Interviewer: The target is a PqqD family protein from Actinomycetes, with this sequence: MSLLQLGNDAILDTTDGVGIILDTREGVYFQLNPTATLMVQTAMTCETEAEALRQLEQRIDASPEQLRAGLTKLIGQLTEHRLLARTDAAR

The starting nanobody is: EVQLVESGGGLVQPGRSLTLSCAASGFAVSEYLMGWYRQAPGKQRELVAAIVRSRIYYADSVKGRFTISRDNAKNSIYLQMNSLRPEDTALYYCAAVEPGTRDHYWGQGTQVTVSS

Co-folded model of the target and the binder:
């Protein structure tokens, strides 16, 4: 299970280097700045927060604490907008 | 002020084609999610097609028959509807969504009726 999974009606598009997430159920979308785009892409391919943070440190010039806070905020925003799959990965 | 004006609806026979147009003002269609929705009497409004940046989405019920397009110079979007069926009968709305919001701007709608 990856750290981040998009819901069945959410589609990530990064074709032009600026990510968007299309919510096909509500017919809305969310634009991601470059840092958020990288965080989403990384979290979708990693199984743990630690793995995701290690990869992000290689690409973003920020402290580990700043990266963790940014990732937590991003996941919170995606959850608030109902863009994530419901999983039991909390444990 | 954001405005959306649909046109092109009408009465057509099954199997025929129709093109809907939506002229936008107050924003650039290239910067928003632009979509076509439809609502038949007694049913919920449904997203039919959407375009944002380089991404295009179609509802399964219209894939292969409908084509959404965008003309940035005319600040307009279009819906080419081919092989129309009676179940495509609905009031069709153009919609726009500003990045990062859930607020839709709606046009007044244009009626499409597919009947013998």
């Amino acid at each position: 299970m990856s750290l981040l999974q998009l819901g069945n009606d959410a589609i990530l598009d990064t074709t032009d280097g600026v990510g968007i997430i299309l919510d096909t159920r509500e017919g809305v979308y969310f634009q991601l700045n470059p840092t958020a785009t990288l965080m989403v892409q990384t979290a979708m391919t990693c199984e743990t927060e630690a793995e995701a943070l290690r990869q992000l440190e290689q690409r973003i010039d920020a402290s580990p604490e700043q990266l963790r806070a940014g990732l937590t905020k991003l996941i919170g925003q995606l959850t608030e907008h109902r863009l994530l799959a419901r999983t039991d990965a909390a444990r | 002020e954001v405005q959306l004006v649909e046109s092109g609806g009408g009465l057509v026979q099954p199997g025929r084609s129709l093109t809907l147009s939506c002229a936008a003002s107050g924003f650039a269609v290239s910067e928003y999610l632009m979509g076509w929705y439809r609502q038949a009497p007694g049913k919920q409004r449904e997203l039919v097609a959407a375009i944002v940046r380089s991404r295009i989405y179609y509802a399964d019920s219209v894939k292969g028959r409908f084509t959404i397009s965008r003309d940035n110079a005319k600040n307009s979007i279009y819906l080419q509807m081919n092989s129309l069926r009676p179940e495509d009968t609905a009031l069709y709305y153009c919609a726009a969504v500003e990045p990062g919001t859930r607020d839709h701007y709606w046009g007044q709608g244009t009626q499409v009726t597919v009947s013998s």

Designer: Every structure and binding outcome here is computed, and none is measured.

Interviewer: The first step is Y57→F in the binder's CDR2, numbering straight along the chain. Would you expect it to loosen the hold on the target?

Designer: The starting design, our baseline, has no reliable placement on the target, so Y57 has no known partners. No, the predicted hold is about the same without the hydroxyl, and we keep tyrosine.

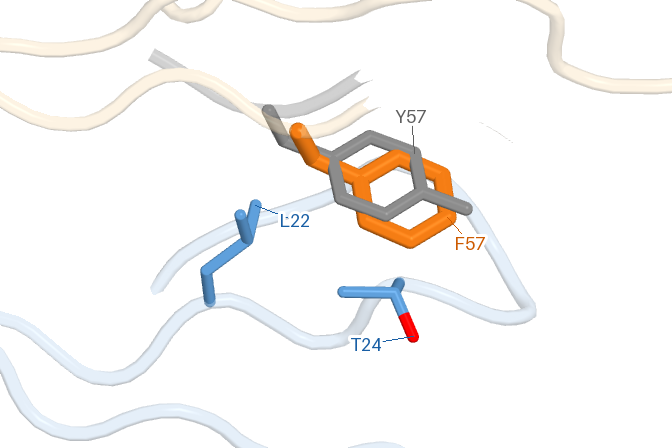
Y57→F is shown with the old side chain in gray, the new one in orange, and target L22 and T24 in blue. Dashes in these pictures mark polar contacts in a single prediction; some don't hold up in repeat predictions, and the text doesn't count them.

Interviewer: Is E31→W, in CDR1, predicted to improve on the baseline?

Designer: E31's contacts are also unknown. No, the two are roughly equal. Trading an acid for a large aromatic ring leaves the placement unresolved.

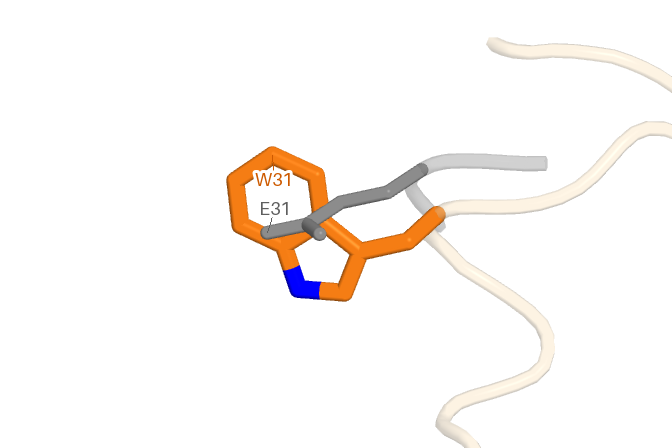
E31→W is shown with no target residue near enough to draw.

Interviewer: Rate H104→F, in CDR3, as positive, negative or null for predicted affinity.

Designer: I can't assign H104 a partner. Null, most likely. The more hydrophobic ring brings no dependable binding position, so histidine stays.

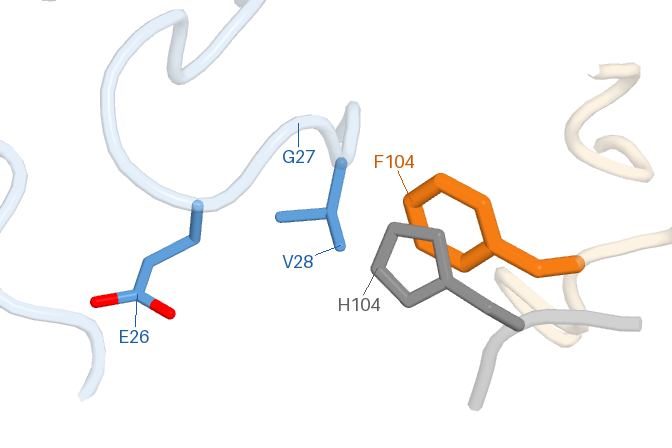
H104→F appears with target E26, G27 and V28.

Interviewer: Is modelled binding worse or better with S54→G, in CDR2?

Designer: What S54 touches is uncertain. Neither; it is about unchanged. Glycine allows more backbone freedom, but the binder still finds no definite site.

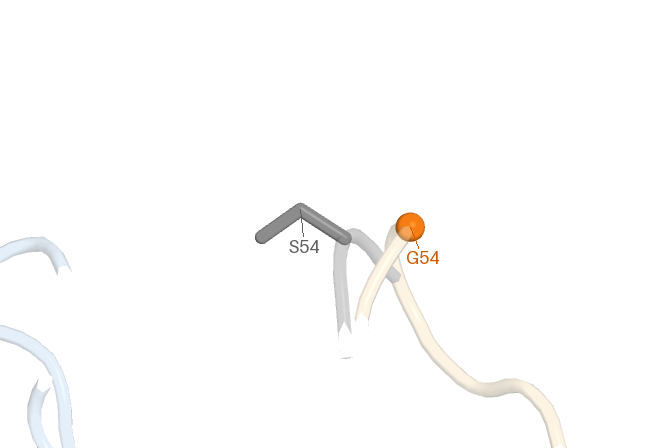
S54→G is shown with the old binder laid onto the new pose and no target residue within drawing range.

Interviewer: Would you expect R102→N, in CDR3, to loosen the hold?

Designer: R102 has no trustworthy contacts in this baseline. No, the computed hold is much the same with a short, neutral amide, and the placement remains uncertain.

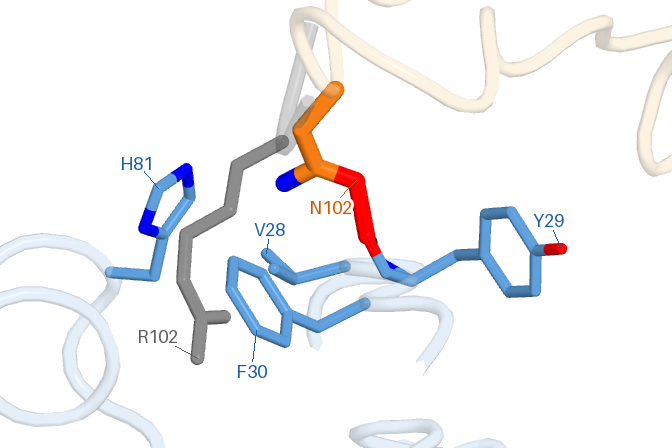
R102→N appears with target V28, Y29, F30 and H81, with the old binder overlaid on the new pose.

Interviewer: Is the same swap in CDR2, R55→N, a predicted improvement?

Designer: R55's partners are unclear too. No, it comes out roughly equal. Removing this positive charge doesn't settle the binder on the target, and the baseline stands.

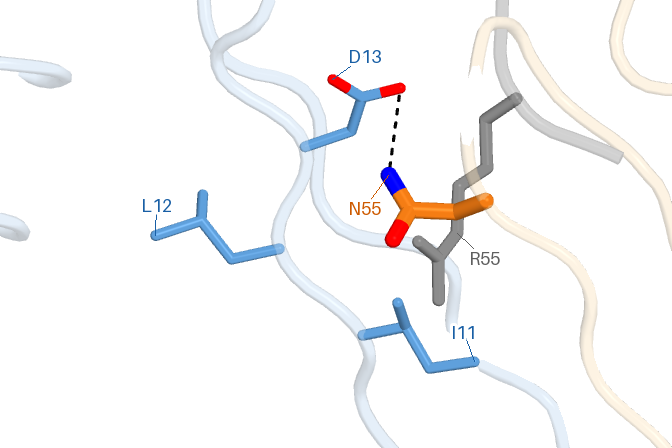
R55→N is drawn beside target I11, L12 and D13.

Interviewer: How do you rate Y57→R for predicted affinity: positive, negative or null?

Designer: The tyrosine's contacts are still undefined. Negative, most likely, so we keep Y57. Since phenylalanine is tolerated, this position may prefer an aromatic ring to a flexible, charged chain, though no reliable contacts back that up.

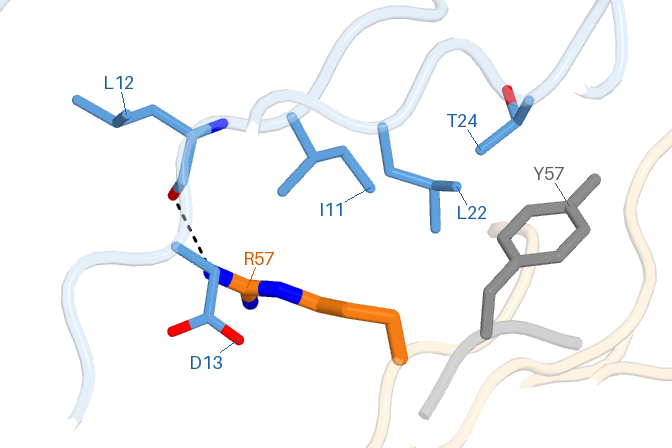
Y57→R is drawn with target I11, L12, D13, L22 and T24.

Interviewer: Is computed binding worse or better with V97→S, in CDR3?

Designer: I can't say what V97 touches here. Neither; a small polar side chain fares about as well as valine, with the complex just as ill defined.

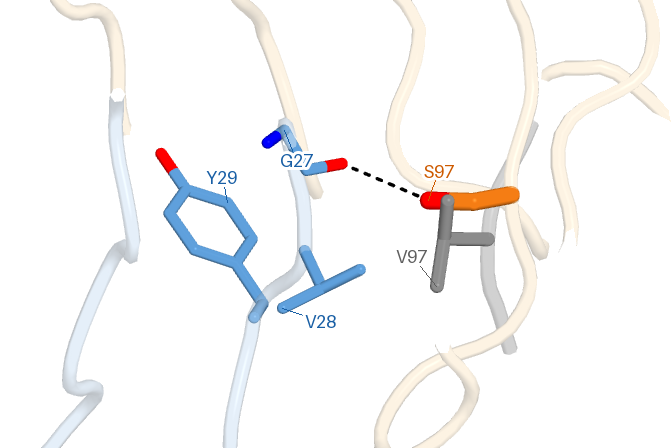
V97→S appears beside target G27, V28 and Y29.

Interviewer: Would you expect V97→M to loosen the hold?

Designer: We start from the same unplaced valine. No, the predicted hold is essentially unchanged. Methionine's longer, flexible chain yields no convincing fit.

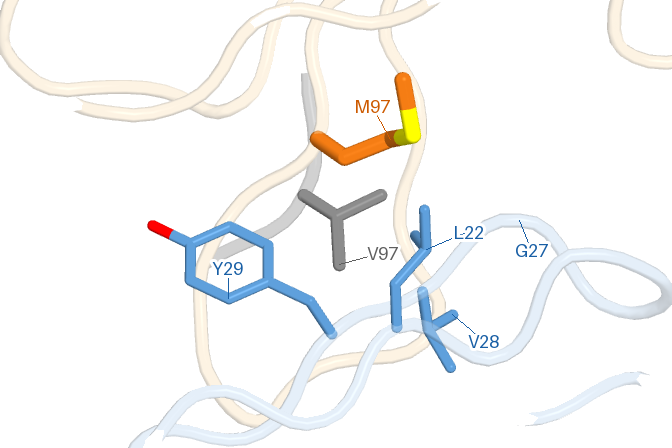
V97→M is shown with target L22, G27, V28 and Y29.

Interviewer: Is V97→F predicted to beat the baseline?

Designer: Again, the valine has no established partner. No, they are roughly equal, and V97 stays. Size and polarity here may count for little while the binder lacks a settled position.

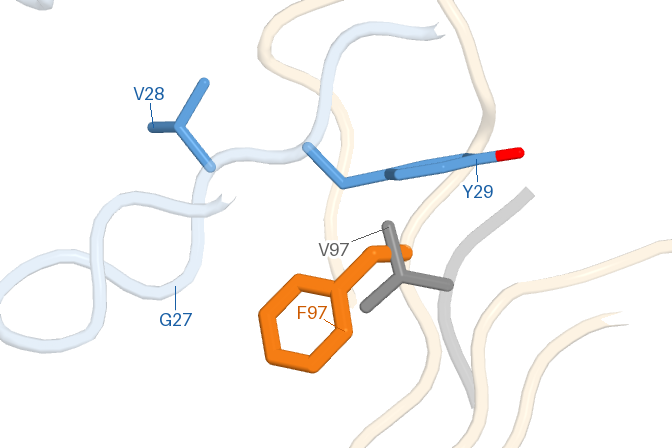
V97→F is drawn near target G27, V28 and Y29.

Interviewer: Rate R53→N, in CDR2, as positive, negative or null for expected affinity.

Designer: R53's contacts can't be pinned down. Null, most likely. Asparagine leaves the placement in doubt, and the starting design remains the baseline.

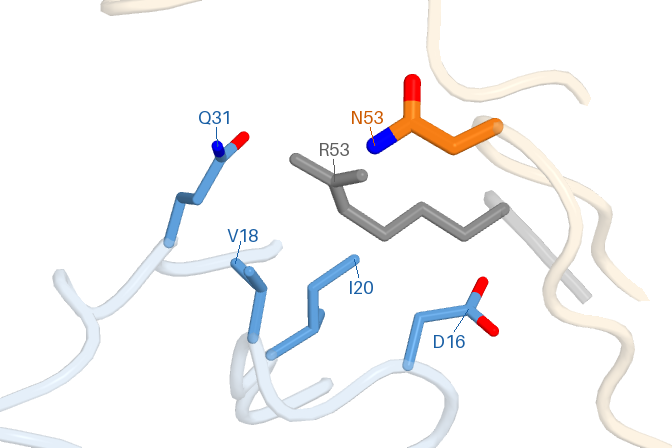
R53→N appears with target D16, V18, I20 and Q31.

Interviewer: Is predicted binding worse or better with P99→D, in CDR3?

Designer: P99 has no contacts I can trust. Better, by a large margin, and this becomes the baseline.

The binder now has a defined position against a target strand. D99 rests against target Y29 and Q31, hydrogen bonds through its own backbone to Y29, and also bonds to the backbone of Q31. Proline restricts a loop's shape and lacks a backbone NH, so replacing it probably lets CDR3 fit along the strand. This swap alone can't separate the benefit of losing proline from that of gaining aspartate.

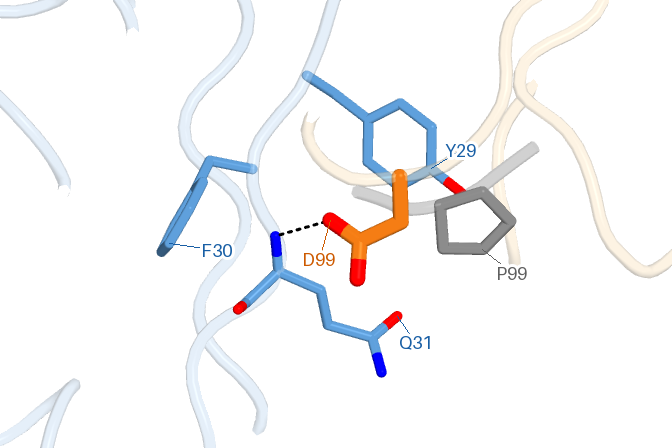
P99→D is shown beside target Y29, F30 and Q31.

Interviewer: Would you expect R55→L, in CDR2, to loosen the hold?

Designer: In this baseline, R55 lies against target D13 and forms a salt bridge with it. No, the predicted hold tightens, and we carry L55 forward.

Leucine still touches target D13 and also reaches target L22, which binder L33 now meets as well. Elsewhere, binder Y37 loses its hydrogen bonds to the backbone of target E26 and G27, and D99 loses its packing against target Q31. Hydrophobic contact around L22 plausibly outweighs those losses and the salt bridge. Asparagine brought no gain here, but it was tried before the binder had a defined position, so the comparison is imperfect.

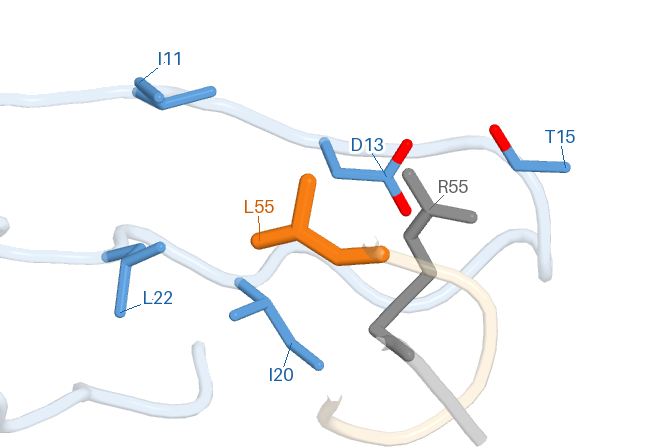
R55→L appears among target I11, D13, T15, I20 and L22.

Interviewer: Is G100→L, in CDR3, a predicted improvement on that baseline?

Designer: G100 makes a backbone-to-backbone hydrogen bond with target Y29. No, it is a step backward, so glycine stays.

Leucine finds no lasting contact. D99 loses its bond to the target's Q31 backbone, and R102 loses its salt bridge with target E26. Binder S54 gains a hydrogen bond to target D13 and R102 meets target F30, apparently without compensating. The loop probably needs glycine's small size or backbone freedom to lie close to the strand.

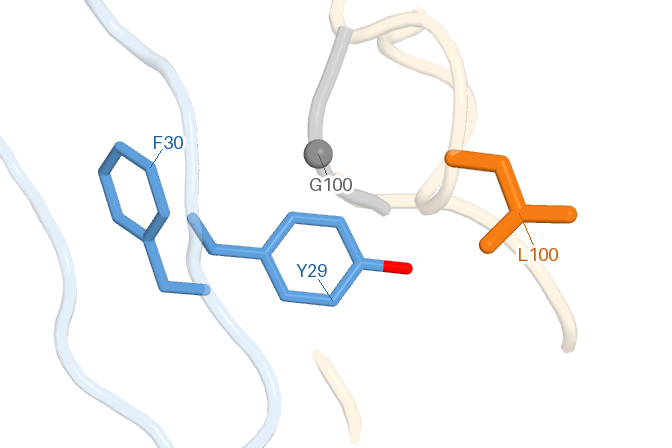
G100→L is drawn with target Y29 and F30.

Interviewer: Rate L33→K, in CDR1, as positive, negative or null for predicted affinity.

Designer: L33 nestles against target L22, V28 and Y29. Negative, most likely, and strongly so. We keep leucine.

Lysine still touches target L22 and Y29, but trades V28 for G27, bonding to its backbone. Although S54 gains a bond to target D13, the bonds from D99 to target Q31 and from G100 to target Y29 disappear, as does R102's salt bridge. A charge in this hydrophobic patch probably costs more than the new bonds repay and unsettles CDR3.

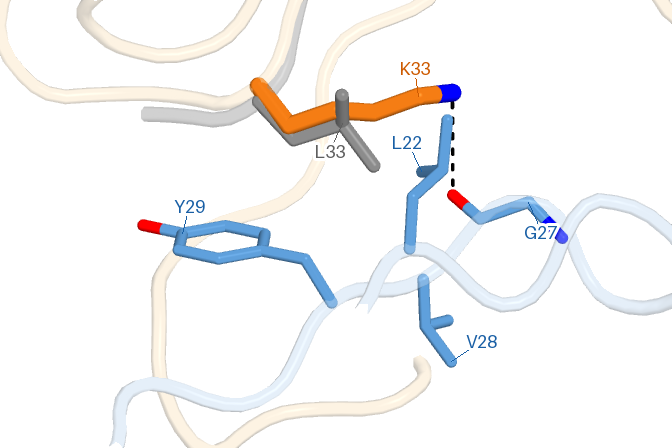
L33→K is shown against target L22, G27, V28 and Y29.

Interviewer: Is modelled binding worse or better with E31→G, in CDR1?

Designer: Binder E31 only grazes target Y29. Neither; it is about unchanged, and E31 stays. Glycine brushes Y29 similarly, while D99 regains packing against target Q31 and S54 loses a hydrogen bond to target D16. Together with the tryptophan result, this suggests the side chain contributes little.

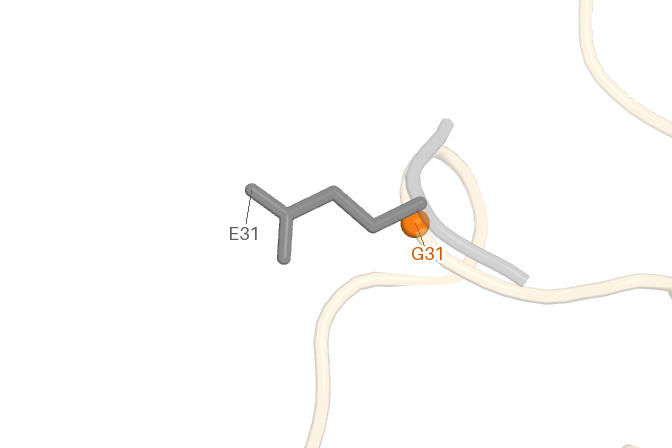
E31→G is shown with no target residue close enough to include.

Interviewer: Would you expect R53→K, in CDR2, to loosen the hold?

Designer: R53 touches target D16 and I20, with a salt bridge to D16 and a hydrogen bond to target Q31. No, the computed hold is about the same, and we retain arginine. Lysine keeps only the I20 contact. The lost polar interactions may offer little net benefit, perhaps because water competes for those groups.

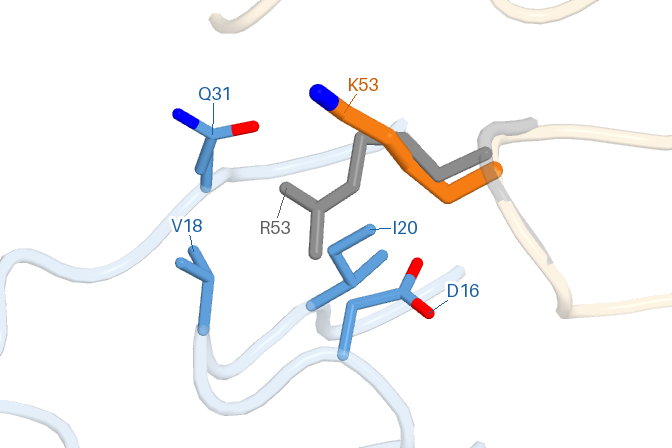
R53→K is drawn beside target D16, V18, I20 and Q31.

Interviewer: Is R102→Y, in CDR3, predicted to improve on the baseline?

Designer: R102 forms a salt bridge with target E26 and leans on target V28. Yes, it is an improvement, and Y102 joins the baseline.

Tyrosine lies against target E26, V28, F30 and the helix residue H81, and hydrogen bonds to H81. D99 also regains its packing against target Q31. The ring probably covers this largely nonpolar surface better than arginine does while still offering a polar tip. Asparagine, neutral in the unsettled starting design, has no such ring.

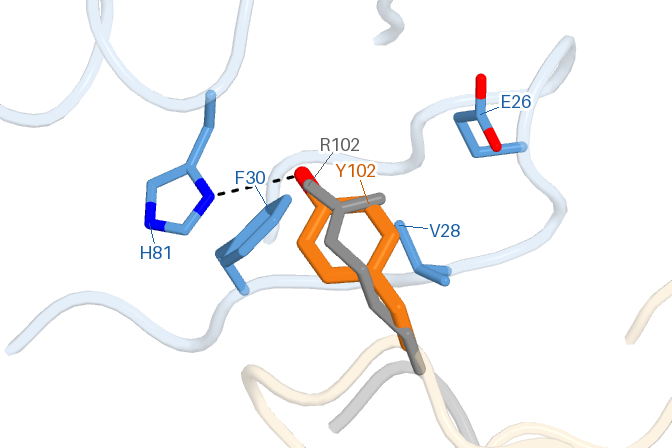
R102→Y appears with target E26, V28, F30 and H81.

Interviewer: Which design ranks best overall?

Designer: The one combining P99→D, R55→L and R102→Y. It has a confidently modelled interface and is predicted to bind far better than the start. Its sequence is: EVQLVESGGGLVQPGRSLTLSCAASGFAVSEYLMGWYRQAPGKQRELVAAIVRSLIYYADSVKGRFTISRDNAKNSIYLQMNSLRPEDTALYYCAAVEDGTYDHYWGQGTQVTVSS

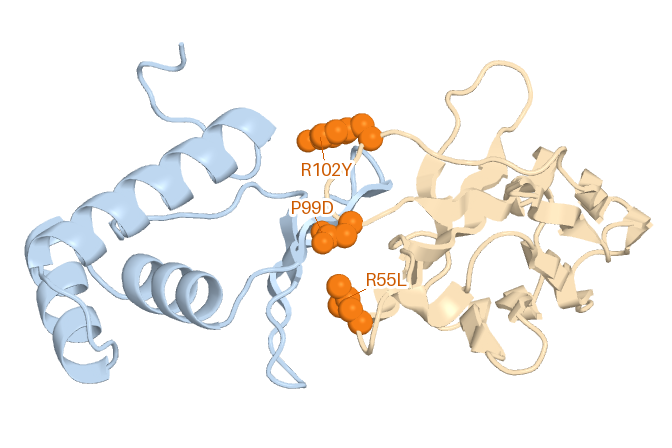
The whole final complex shows the target in pale blue, the binder in pale orange, and side chains that differ from the start as orange spheres.

Interviewer: What does this target want from a binder?

Designer: The predictions favor a CDR3 that hydrogen bonds along the target strand at Y29 and Q31, with aspartate at binder position 99 and glycine at 100. They also favor hydrophobic cover: leucine at 33 against target L22, V28 and Y29, leucine at 55 beside L22, and tyrosine at 102 reaching target F30 and H81. An aromatic ring seems to suit position 57, where the final design's tyrosine meets target I11, L22 and T24.

Around these, binder V52 touches target I20 and Y29, V97 touches target V28, and H104 bonds to the backbone of target E26 and G27, though none is varied in a well-placed binder. Position 31 looks tolerant, and 53 accepts lysine.

The predictions argue against proline at 99, a bulky residue like leucine at 100, and positive charge at 33 or 57. Nor do they reward keeping every salt bridge: at 55 and 102, uncharged side chains that cover more of the target come out ahead.